The target is the formylmethanofuran dehydrogenase subunit E domain-containing protein from Methanotrichaceae.

Target sequence: MRPSTADGAAGAGGSILEETIERAVEFHGHLGPFLVLGVRMGLFARRELDSAPGEMEAAVKTGAVPSLSCLLDGIQVSAGCTLGRGNISVEPPGIAEAEFSASGRRVTIRARAEVVGEIKSWRERYASLEEAARKISKRSDEELFSWERGPG

Starting minibinder: PPPAPSALLDEFDRLYFEYIRTRDPRLIDRMLAVSEAAGREGRIPVFVGTLNILFYLIKEGKLSRDRLQAMLRRVPPEMRAIAEREWREEFER

Every structure here, and every gain, loss or tie in binding, is a computational estimate rather than a measurement.

## Position 48

Val48, on the binder's third helix, rests against target Gly117 and Lys120. Is Val48→Ser expected to enhance or reduce affinity?

It is expected to reduce it sharply, with no reliable bound arrangement emerging. Glycine leaves room on a helix surface that valine can fill, and small, polar serine probably cannot.

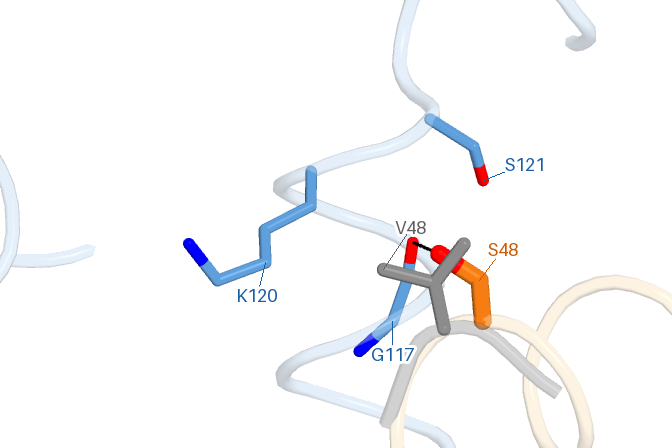
Val48→Ser beside target Gly117, Lys120 and Ser121, with the old side chain gray, the new one orange and the target blue. Only one of the repeated predictions is pictured each time, with dashes for its possible hydrogen bonds; the discussion ignores those that don't recur across predictions.

## Positions 13, 59 and 86

Binder Asp13, on the first helix, forms salt bridges with target Arg110 and Arg112 and a hydrogen bond with Ser146. Binder Lys59 hydrogen-bonds to the target's Pro93 backbone, and binder Glu86 pairs with target Lys120. How do Asp13→Val, Lys59→Phe and Glu86→Asp together affect the bound state?

It is predicted to be greatly destabilised, and the binder cannot be placed with confidence. Losing the acid beside the arginines is a plausible cause, though any of the three could contribute.

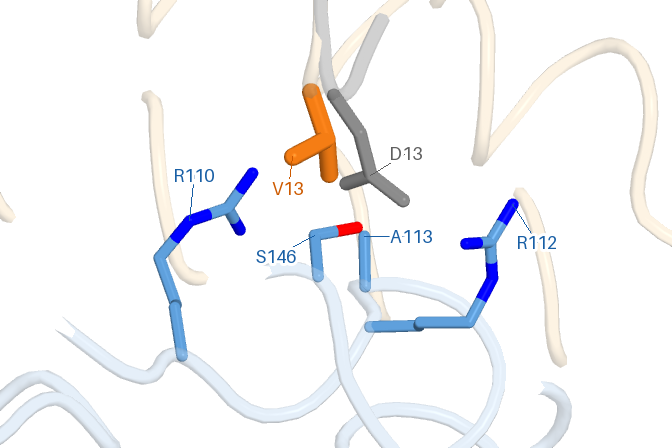
Asp13→Val overlaid on the earlier pose, near target Arg110, Arg112 and Ser146.

## Position 16

Binder Tyr16 hydrogen-bonds to target Glu97 and lies against Arg110. Would you expect Tyr16→Lys to help the binder engage?

No, it should hinder engagement severely, and no dependable complex appears. Lysine might pair with Glu97, but it gives up the ring and brings positive charge toward Arg110.

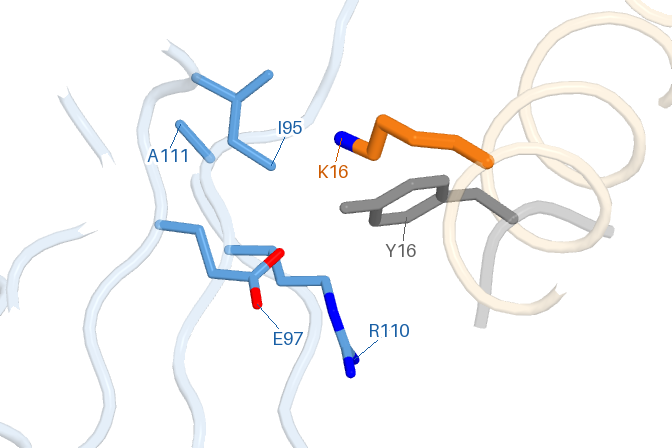
Tyr16→Lys near target Ile95, Glu97 and Arg110.

## Positions 12, 13 and 60

Binder Phe12 grazes target Ala113, binder Glu60 grazes Pro93, and Asp13 holds the target's arginines. Do Phe12→Leu, Asp13→Asn and Glu60→Tyr disrupt association?

Yes, heavy disruption is predicted, leaving the binding mode uncertain. Asparagine keeps aspartate's shape without its charge, which suggests that charge matters, although the mutation is not tested alone.

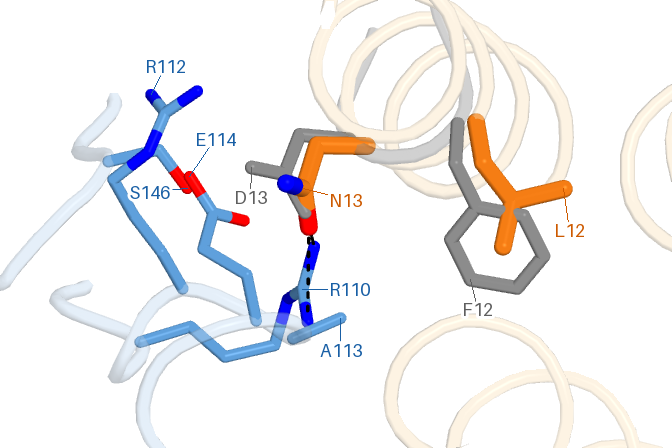
Asp13→Asn and Phe12→Leu near target Arg110, Arg112 and Ala113.

## Positions 13, 56 and 60

Binder Tyr56 covers target Pro93 and Ile95, with Glu60 at that patch's edge and Asp13 at the arginines. What happens to binding with Asp13→His, Tyr56→Trp and Glu60→Asp?

Predicted binding gets much weaker, again without a trustworthy placement. Histidine cannot supply the negative charge, and the bulkier tryptophan may also fit poorly.

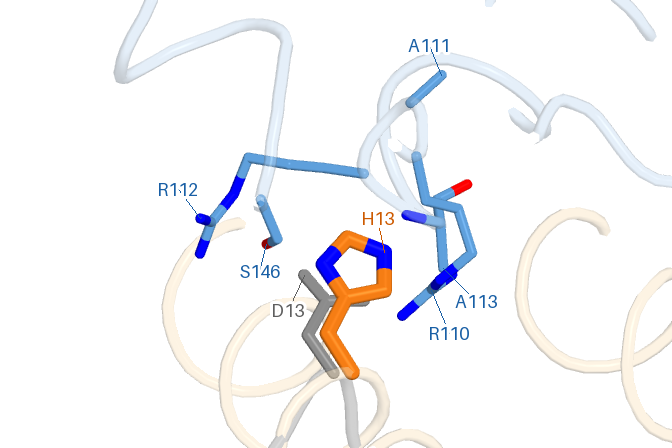
Asp13→His overlaid on the earlier pose, near target Arg110, Arg112 and Ser146.

## Positions 9 and 86

Binder Leu9 touches target Ala113 and Glu114, while Glu86, on the fifth helix, pairs with target Lys120. Should Leu9→Ala with Glu86→Tyr raise or lower affinity?

It is expected to raise it, and this design becomes the reference. Ala9 still touches Glu114, and Tyr86 lies along Lys120 and hydrogen-bonds to its backbone. Those contacts may compensate for the lost salt bridge, but the credit could belong to either mutation.

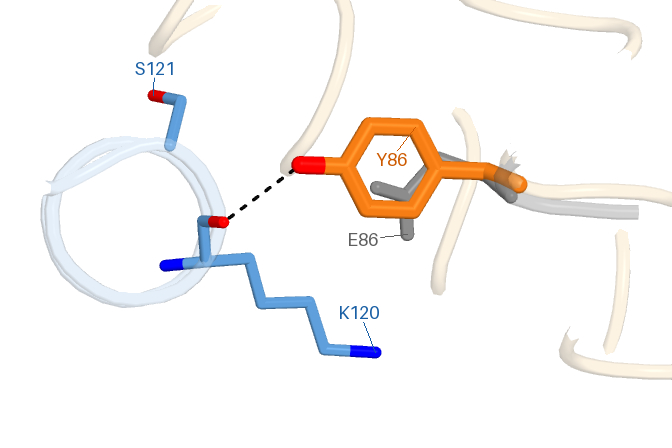
Glu86→Tyr beside target Lys120 and Ser121.

## Position 2

Pro2, in the binder's opening loop, has no lasting contact with the target. What does Pro2→Glu do to the bound state?

The modelled bound state is stabilised, so Glu2 joins the reference. It makes no steady contact either, and binder Phe17 loses touch with target Glu148. The contacts do not explain this gain.

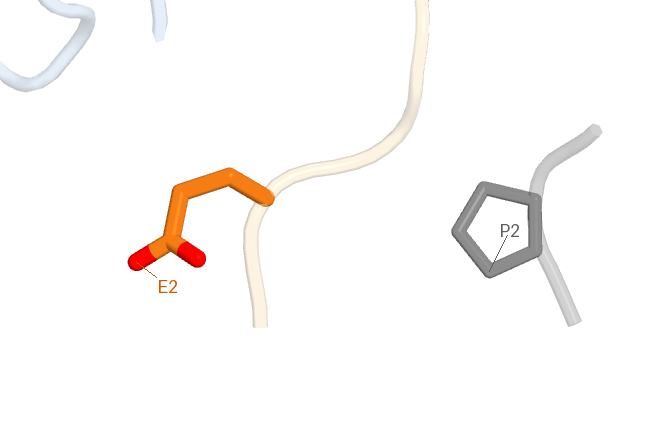
Pro2→Glu with the old binder overlaid on the new pose and no target residue near enough to draw.

## Positions 3, 9 and 16

Binder Pro3 brushes target Glu143, Ala9 touches target Glu114, and Tyr16 meets target Glu97 and Arg110. Would Pro3→Tyr, Ala9→Phe and Tyr16→Trp help engagement?

No, they should hinder it greatly. Tyr3 rests on Glu143, Phe9 spreads over Arg112, Ala113 and Glu114, and Trp16 meets Ile95 and Arg110. However, the hydrogen bond to Glu97 disappears, as does binder Ile44's contact with target Glu124. The added bulk may unsettle the fit, with no single ring clearly responsible.

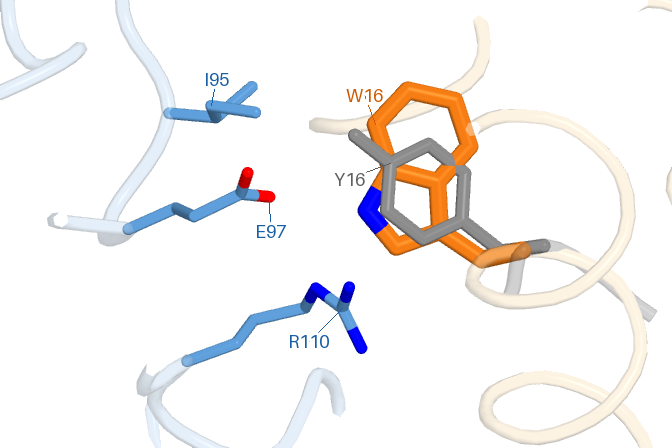
Tyr16→Trp among target Ile95, Glu97 and Arg110.

## Position 17

Binder Phe17 lies against target Arg110 and Ser146. Does Phe17→Arg disrupt association?

Yes, association is predicted to suffer. Arg17 gains a salt bridge with target Glu148 but sits close to the like-charged Arg110. Despite some new contacts elsewhere, binder Asp13 loses its salt bridge with Arg112, and binder Tyr16 loses Glu97 and Arg110. In this setting, repulsion may disturb the neighbouring contacts.

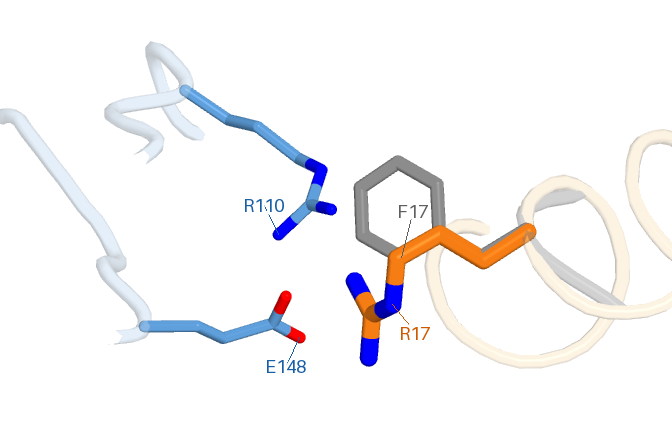
Phe17→Arg near target Arg110 and Glu148, with the old binder overlaid on the new pose.

## Position 13

In the reference, binder Asp13 pairs with target Arg112 and hydrogen-bonds to the Ala113 backbone. What happens with Asp13→Arg?

Computed binding gets far weaker, and no convincing complex forms. This mutation stands alone, so the position clearly matters. A positive side chain probably repels the arginine that aspartate attracts.

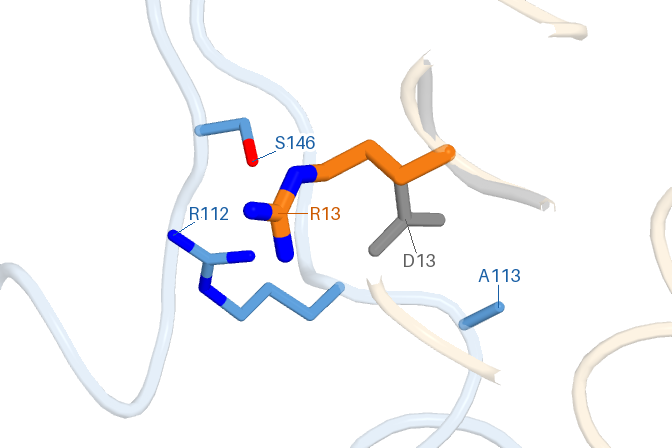
Asp13→Arg overlaid on the earlier pose, near target Arg112, Ala113 and Ser146.

## Positions 3 and 13

Binder Pro3 only skims target Glu143, whereas Asp13 grips target Arg112. Are Pro3→His and Asp13→Lys expected to enhance or reduce affinity?

They are expected to reduce it drastically, with the binder's placement unresolved. Lysine repeats the charge reversal and is the likelier cause, though His3 cannot be cleared.

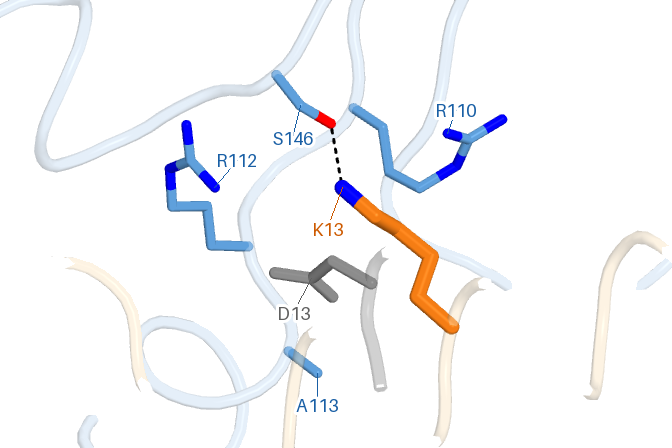
Asp13→Lys near target Arg110, Arg112 and Ser146.

## Positions 13, 60 and 86

Binder Asp13 pairs with target Arg112, Glu60 has no steady partner, and Tyr86 lies along target Lys120. How would you characterise the effect of Asp13→Glu, Glu60→Arg and Tyr86→Glu on the bound state?

It is predicted to be stabilised, and all three enter the reference. Glu13 forms a salt bridge with target Arg110, touches Arg112, and hydrogen-bonds to Ser146 and the Ala113 backbone, though it approaches the like-charged Glu114. Arg60 pairs with target Glu91 and touches Pro93, while Glu86 restores the Lys120 salt bridge. Better charge matching plausibly helps, but the individual shares are unknown.

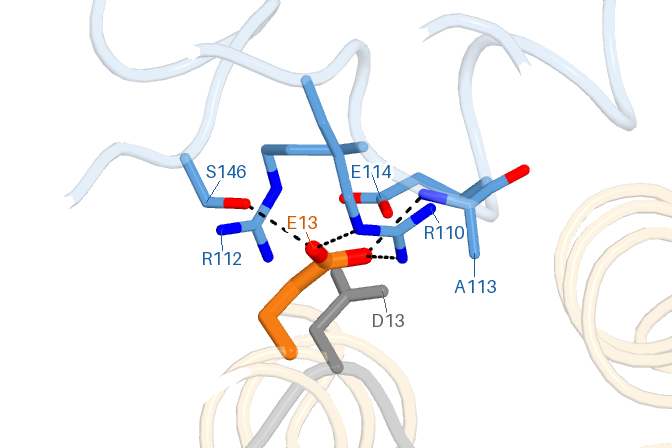
Asp13→Glu among target Arg110, Arg112, Ala113, Glu114 and Ser146.

## Position 46

Val46, on the binder's third helix, now hardly reaches target Glu114. Would you expect Val46→Leu to help engagement?

Yes, it should help, and Leu46 is carried forward. The longer side chain settles against Glu114, probably filling a gap. Binder Ala9 loses its contact with Glu114, but binder Glu13 also no longer crowds that acid, which may ease repulsion.

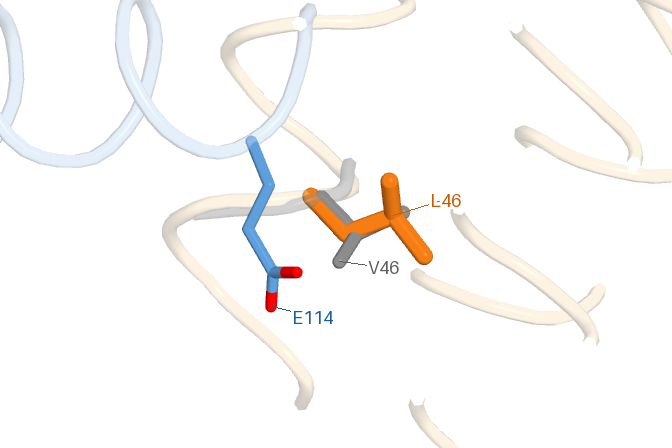
Val46→Leu beside target Glu114.

## Positions 12, 43 and 86

Binder Phe12 rests on target Ala113, Arg43 brushes target Glu114, and Glu86 pairs with target Lys120. Do Phe12→Leu, Arg43→Met and Glu86→Phe disrupt association?

No, predicted association is essentially unaffected, and the reference stays. Leu12 only grazes Ala113, Met43 has no steady partner, and Phe86 lies against Lys120. A ring against the lysine's hydrocarbon stem may substitute for the salt bridge.

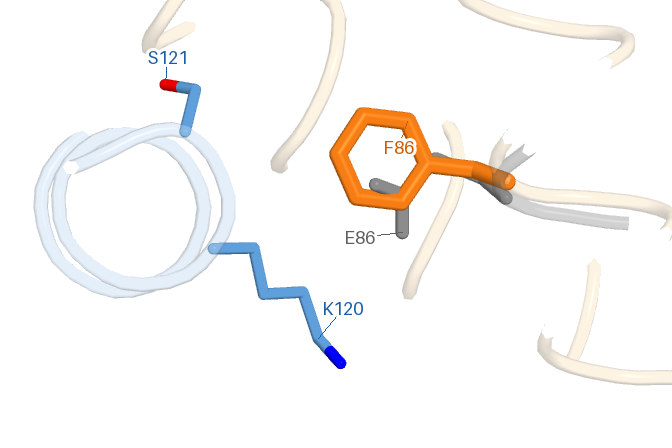
Glu86→Phe beside target Lys120 and Ser121.

## Positions 17, 23 and 52

Binder Phe17 now spans target Thr108, Arg110, Ser146, Trp147 and Glu148. Binder Arg23 has no lasting contact, and Asn52 skims target Gly94, Ile95 and Val116. What happens with Phe17→Arg, Arg23→Gly and Asn52→Ser?

Very little: predicted binding is roughly unchanged, so the reference stands. Gly23 has no steady partner, and Ser52 touches the target only lightly. Arg17 pairs with Glu148 and hydrogen-bonds to Ser146, this time without crowding Arg110, while binder Glu13 loses Ser146 and Tyr16 loses its bond to Glu97. Gains and losses may cancel.

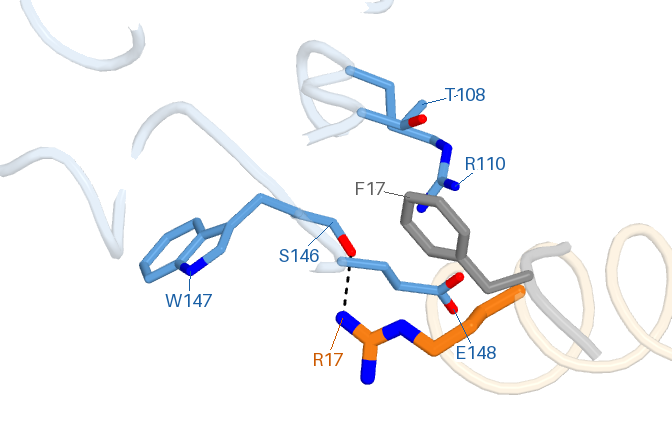
Phe17→Arg near target Thr108, Arg110, Ser146, Trp147 and Glu148.

## What the target wants

The best design carries Pro2→Glu, Leu9→Ala, Asp13→Glu, Val46→Leu and Glu60→Arg. It has a confidently modelled interface and is predicted to bind far better than the start.

Final sequence: PEPAPSALADEFERLYFEYIRTRDPRLIDRMLAVSEAAGREGRIPLFVGTLNILFYLIKRGKLSRDRLQAMLRRVPPEMRAIAEREWREEFER

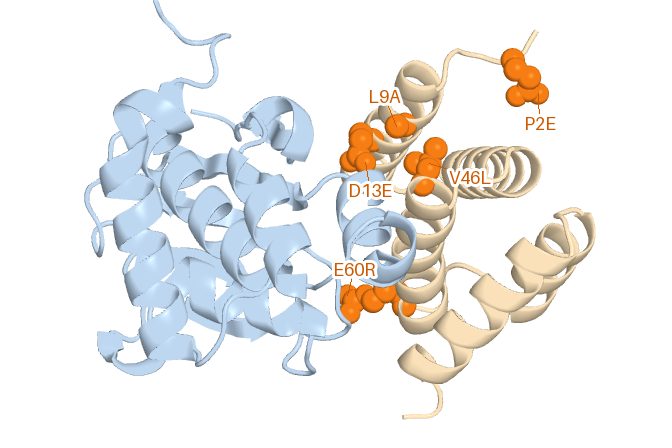
The final complex, with the target pale blue, the binder pale orange and side chains that differ from the start as orange spheres.

On the binder's first helix, the predictions favor acids at positions 10 and 13 facing target Arg112 and Arg110. They favor Tyr16 for its ring and its bond to target Glu97, and Phe17 across the neighbouring strands, with Arg21 pairing with target Glu148.

On the third helix, they favor hydrophobic side chains: Leu46 against target Glu114, Val48 over Gly117 and Lys120, and Ile53 and Tyr56 on Ile95, with Tyr56 also covering Pro93. Binder position 86 appears flexible, meeting target Lys120 with either glutamate or an aromatic ring.

The predictions argue against removing or reversing the charge at binder position 13, placing lysine at 16 or serine at 48, and adding several bulky rings at once. Arginine at 17 offers no predicted advantage.